# Fitting a helical minibinder to cytochrome c oxidase assembly factor 6

An exposed aromatic patch surrounded by charged side chains poses a double problem. A binder has to cover the rings with something of suitable shape, while placing polar groups where the surrounding charges can accept them. The site considered here, on cytochrome c oxidase assembly factor 6 from Debaryomycetaceae, is of this kind. All structures and binding outcomes below were computed, and no affinity measurement supports them.

Target sequence: MGLFSGLTEVTVAPDKAQRVKCWDKRDRFFQCLDEHYIDNSLDKKELAKVNDKCGEIKKEFEEDCAASWVKYFQEKRFNDLVRQRYIAKLESEGAQPLPFKIEGVKK

Starting binder, 78 residues: PSEKAIRNNVEEAVEFLEEEYQKVKHSAGGRAYVIETMQKLLNLLKKDFPGVSPERLERLFREELKEFPKLEHFIFHN

The predicted pose of the binder on its target:
């Protein structure tokens, strides 16, 4: 009766409870990245620092989320950071912001 | 892929979109950001379920959006 015990090896949709775990580990991993000033967690040049500083929570994140979402969340985090820095740069130069800001993100 | 697995992934995508909507719902350009994010999420679903028609995935996504009427309105009704 352990039909679902092997699902971690196959890319299938997590159920609702597993989604909550996945998103919690995502948030904890991203908080670790923020605390260590790691912008692009998928960059080959950053990999040693990610594994050294955040390896334990990264492993938990990768275990609790589907692989496609692990990749997507990290790509999106970096793209959002780049977008927010571009907005902040324009504002410091006196330009009216053309891109929107993500609510709750500091300049 | 089972119907449950497909629906669970669609639900996850729509709930993530709702989270993003809440962050930007009052921001200039927030609607464009949400629409961009929705398109990326639909592409993620199509990539994860290549044996499922894109039209079926889009239909299921639209059906799940009805559970979030403010988000649905924000995307499709101004």
């Amino acid at each position: 009766m352990g039909l679902f015990s092997g699902l971690t090896e196959v890319t299938v949709a997590p159920d609702k409870a597993q989604r909550v775990k996945c998103w919690d580990k995502r948030d904890r991993f991203f908080q670790c990245l923020d605390e260590h000033y790691i912008d692009n967690s998928l960059d080959k040049k950053e990999l040693a620092k990610v594994n050294d500083k955040c390896g334990e929570i990264k492993k938990e994140f990768e275990e609790d989320c589907a692989a496609s979402w692990v990749k997507y969340f990290q790509e999106k985090r970096f793209n959002d950071l780049v977008r927010q820095r571009y907005i902040a740069k324009l504002e410091s130069e006196g330009a009216q912001p053309l891109p929107f800001k993500i609510e709750g993100v500091k300049k | 892929p089972s119907e449950k697995a497909i629906r669970n992934n669609v639900e996850e995508a729509v709930e993530f979109l709702e989270e993003e909507y809440q962050k930007v719902k009052h921001s200039a350009g927030g609607r464009a950001y949400v629409i961009e994010t929705m398109q990326k999420l639909l592409n993620l679903l199509k990539k994860d379920f290549p044996g499922v028609s894109p039209e079926r995935l889009e239909r299921l996504f639209r059906e799940e959006l009805k559970e979030f009427p403010k988000l649905e309105h924000f995307i499709f009704h101004n």

The target's aromatic patch comprised W23, W69, Y72 and F73, with K16, R19, R26, K76, D80 and R83 around it. The binder presented its first two helices to this surface. Each variant was compared with the reference, meaning the best design up to that point, and every edit refers to a binder position.

## The aromatic patch and its rim

L44Y, in helix 2, sharply decreased predicted affinity. The leucine had rested against the target's S68, W69 and Y72, whereas the tyrosine variant could not be docked with confidence. A rigid ring with a hydroxyl tip may have been too large for that space. The starting design remained the reference.

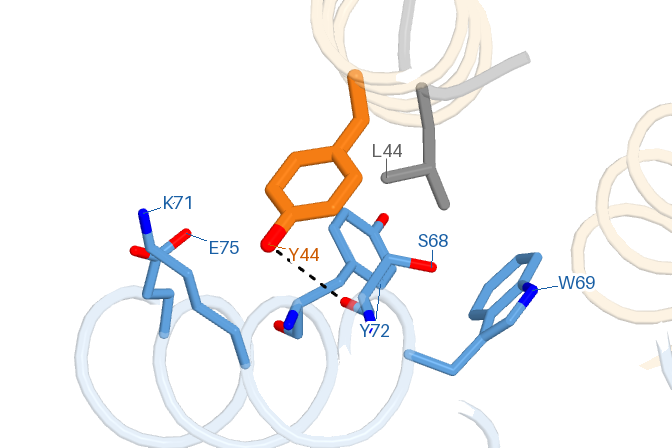
L44Y beside target S68, W69 and Y72, with the old side chain in gray, the new one in orange and target residues in blue. The close-ups each come from a single predicted structure, whose polar contacts are dashed; the description keeps to bonds found in a majority of the models.

With K23I and E36Q together, predicted affinity decreased greatly, and no reliable bound arrangement emerged. Binder K23 had lacked a stable partner, but E36 had formed a salt bridge with target R83. Glutamine keeps glutamate's approximate shape without its charge, so losing that bridge is a plausible cause, although K23I could have contributed. Both edits were dropped.

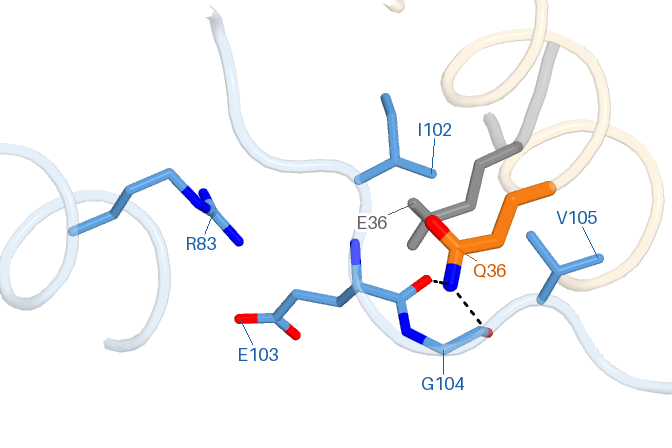
E36Q near target R83, I102 and E103.

A5R with E19D left predicted affinity essentially unchanged. Position 5 made no lasting contact in either form. Binder E19 had paired with target R26, while the shorter aspartate only grazed target W23. That salt bridge therefore seemed dispensable in this combination, but the reference was retained.

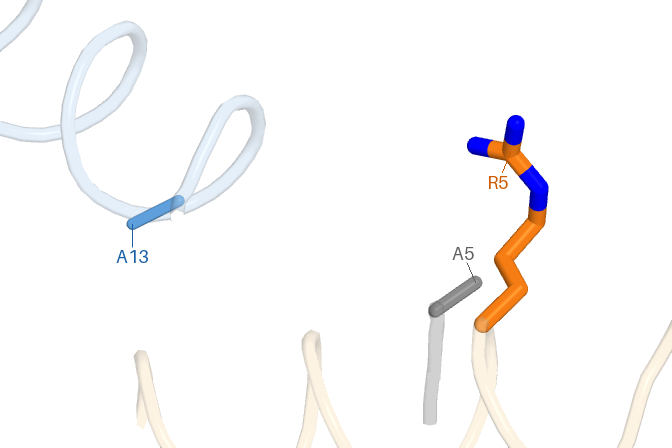
A5R near target A13.

## Helix 1 opposite target K16 and R19

Combining E15L with K23M brought a large decrease in predicted affinity. Binder E15 had bridged the positive charges of target K16 and R19, which leucine cannot do, while binder K23 had no regular partner. The variant's placement was too uncertain to reveal new contacts or apportion blame, and it was discarded.

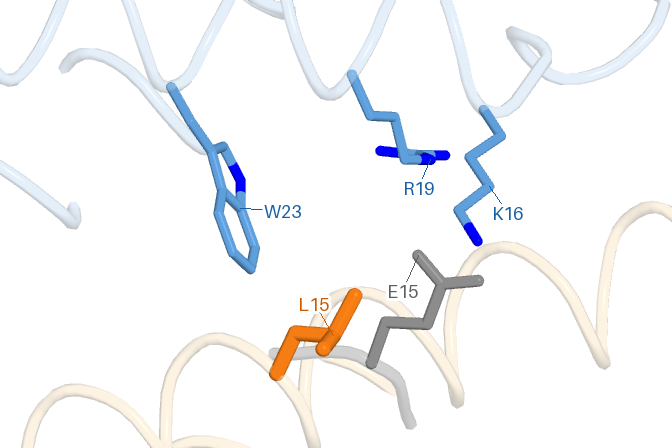
E15L opposite target K16, R19 and W23.

E15T and Y33R also decreased predicted affinity steeply, leaving no trustworthy model of the complex. Threonine removed the charge at position 15. Binder Y33 had hydrogen-bonded to target K76 and D80 and lain against R83 and F100. Arginine there would put a positive charge among basic neighbours and give up the ring. Either edit could have been harmful, and neither was kept.

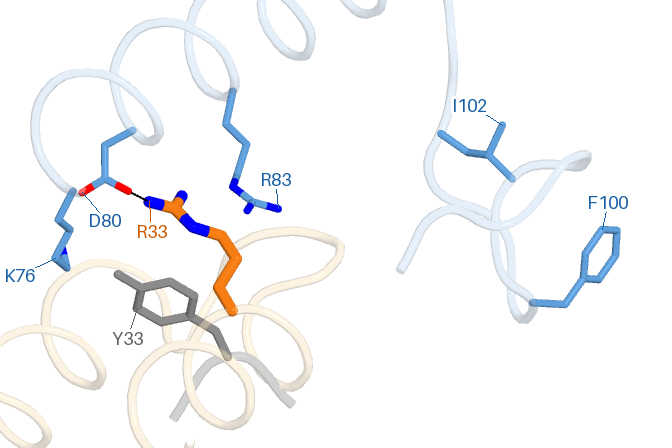
Y33R among target K76, D80, R83 and F100.

For A13I plus E15K, predicted affinity again decreased by a wide margin. The binder's small A13 had sat against target W69, where a branched isoleucine might crowd the ring. Lysine at position 15 would face target K16 and R19 with a like charge. Without a dependable pose, both explanations remained conjecture, and the reference stood.

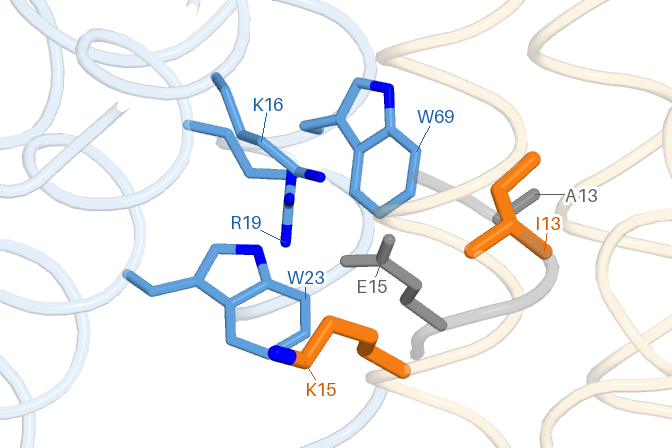
E15K and A13I near target K16, R19, W23 and W69.

E15Y alone decreased predicted affinity, though less severely. Tyrosine lay against target R19 but gave up the salt bridges. Elsewhere, binder A28 gained backbone hydrogen bonds to target P99 and F100, and binder Y33 lost its bond to D80. The edit was rejected. Since every replacement of E15 had appeared in a poorer variant, this isolated case supported the inference that its negative charge mattered.

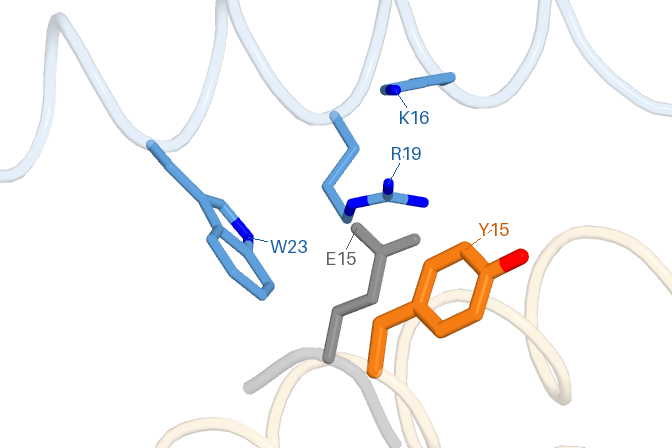
E15Y beside target K16, R19 and W23.

## The periphery and the surroundings of target W69 and Y72

K4A together with M38Q increased predicted affinity. Neither position touched the target consistently before or after, so the contacts did not explain the gain. An effect on the binder's own fold or surface charge was possible. Both edits entered the reference.

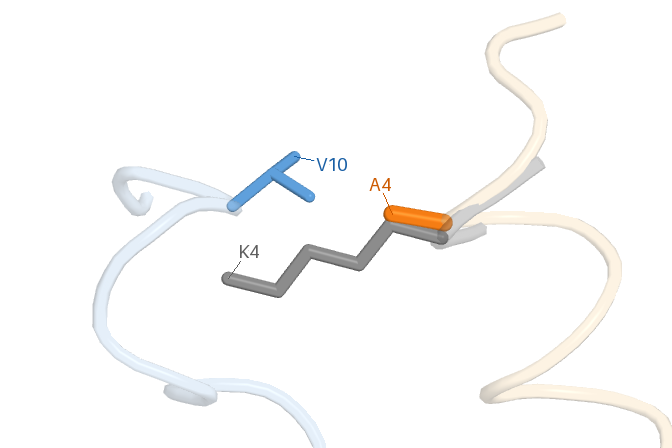
K4A near target V10.

Predicted affinity increased with N9E. Asparagine had only brushed target W69, whereas the longer glutamate packed against it and formed a hydrogen bond. A carboxylate can accept a bond from the indole NH while its methylene groups cover the ring, which may explain the benefit. Binder K23 also ceased to sit near the like-charged target K76, and binder V24 lost contact with I102. N9E was carried forward.

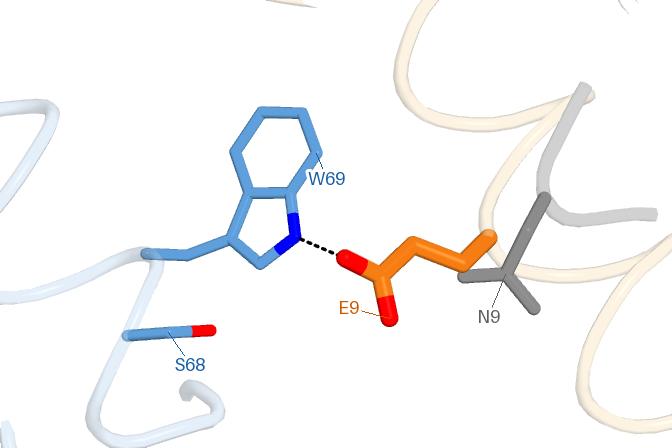
N9E beside target S68 and W69.

L44R produced a large decrease in predicted affinity. Arginine still lay against target S68 and Y72, and even hydrogen-bonded to the S68 backbone, but it no longer covered W69 as leucine had. Binder E9 also lost its packing on W69, and D48 its bond to S68. The added hydrogen bond apparently could not repay the disturbed nonpolar contact, so leucine stayed.

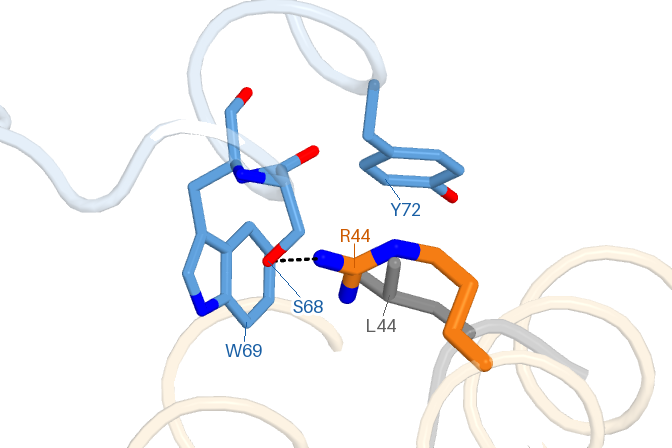
L44R against target S68, W69 and Y72.

When Y21F and K40E were introduced, predicted affinity increased. Position 21 remained without a persistent target contact. Binder K40 had only skimmed target Y72 and N79, but E40 hydrogen-bonded to Y72, formed a salt bridge with K76 and packed against both. Target K76 changed partners, gaining packing with binder Y33 and T37 and a hydrogen bond to T37, while leaving F16 and E20. Charge reversal beside this lysine was an appealing explanation, although K40E was not tested alone. This variant became the reference.

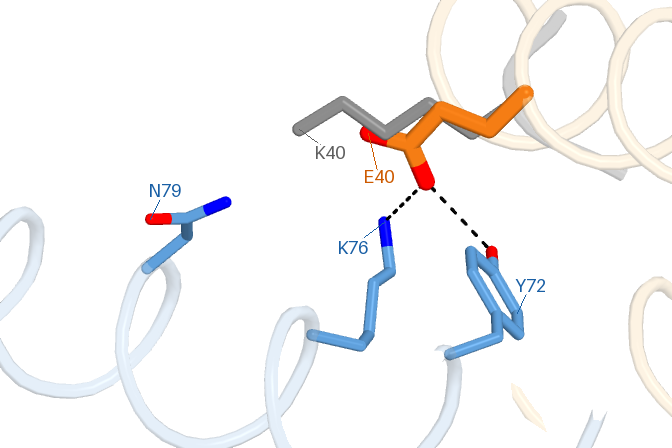
K40E near target Y72, K76 and N79.

## The face shared by helices 1 and 2

Y33L with L44D decreased predicted affinity markedly. Binder Y33 had spanned target K76, D80, R83, F100 and I102, with a hydrogen bond to D80, whereas leucine reached only R83. Aspartate at position 44 scarcely met target Y72. The binder shifted, and although its N8 gained a hydrogen bond to target R19, E9 lost its hold on W69 and E12 its bond to W23. Shrinking both side chains probably undermined the fit, and the pair was discarded.

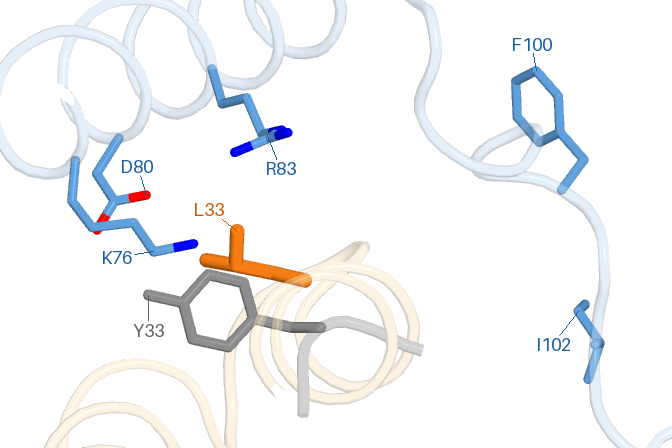
Y33L among target K76, D80, R83, F100 and I102.

A large decrease in predicted affinity followed N8W and L44E. The binder adopted another orientation altogether. Its N8 had contacted target D15 and R19, but tryptophan lay against N79. Glutamate at position 44 abandoned leucine's pocket to rest on target W23 and pair with R26. These new contacts belonged to a different, poorer arrangement, and neither edit was retained.

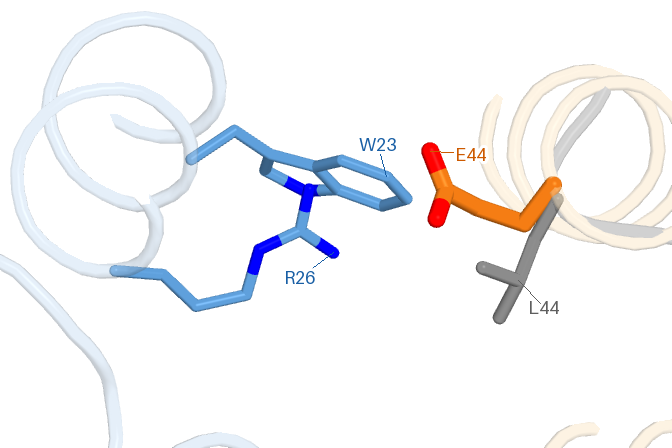
L44E near target W23 and R26, with the old binder laid onto the new pose.

L44M made no appreciable difference to predicted affinity. Methionine covered target S68, W69 and Y72 just as leucine had. Set beside the tyrosine and charged replacements, this suggested that the pocket suited a medium-sized, nonpolar, nonaromatic side chain. The reference kept leucine.

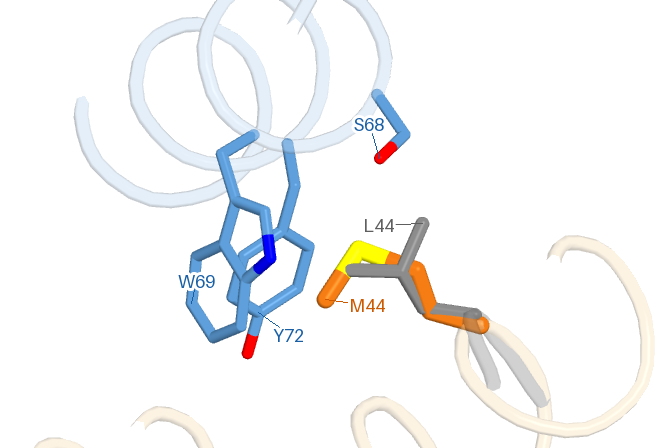
L44M against target S68, W69 and Y72.

Under A5I and E12R, predicted affinity decreased heavily and the binder docked differently. Binder E12 had packed against target R19, W23 and W69 and hydrogen-bonded to W23. Arginine made only glancing contact around target Y72, E75, K76 and N79, while position 5, previously free, met R83. A positive charge beside target R19 may have disfavoured the original pose, but the edits were not separated. Both were dropped.

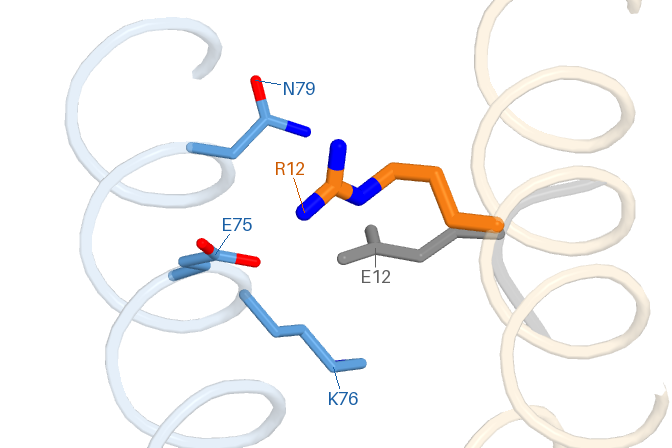
E12R near target E75, K76 and N79, with the old binder laid onto the new pose.

F16W greatly decreased predicted affinity. Tryptophan touched the same target rings as phenylalanine, namely W23, W69, Y72 and F73, and binder E19 even lost an unfavourable approach to target D27. These contacts did not account for the result. The larger indole may have fitted with strain, and phenylalanine was retained.

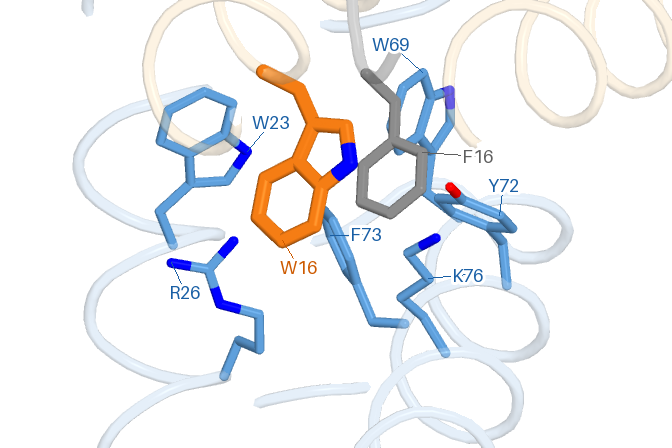
F16W among target W23, W69, Y72 and F73.

## What this target wants from a binder

The best design carried K4A, N9E, Y21F, M38Q and K40E. Its predicted affinity was far higher than that of the start, and its interface was modelled with confidence.

Final binder: PSEAAIRNEVEEAVEFLEEEFQKVKHSAGGRAYVIETQQELLNLLKKDFPGVSPERLERLFREELKEFPKLEHFIFHN

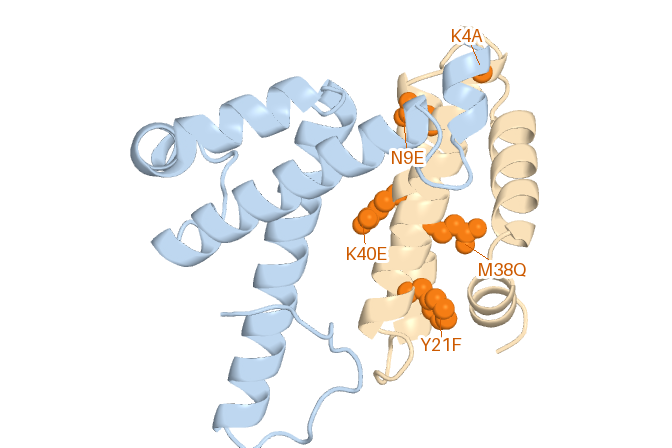
The whole final complex, with the target in pale blue, the binder in pale orange and side chains that differ from the start as orange spheres.

The predictions favored a closely fitted nonpolar centre. Binder F16 sat among the target's aromatic rings, while leucine or methionine at position 44 covered S68, W69 and Y72. Binder A13 and L41 completed this packing, although their individual contributions were not isolated.

Around that centre, the predictions favored glutamates with specific partners: binder E9 at target W69, E15 at K16 and R19, and probably E40 at Y72 and K76. Binder E12 at target W23, E36 at R83 and the broadly packed Y33 also appeared worth preserving, on the weaker evidence of paired edits.

The modelled outcomes argued against enlarging the ring at binder position 16, placing tyrosine or a charge at 44, removing the acid at 15, and pointing positive side chains at the target's basic rim.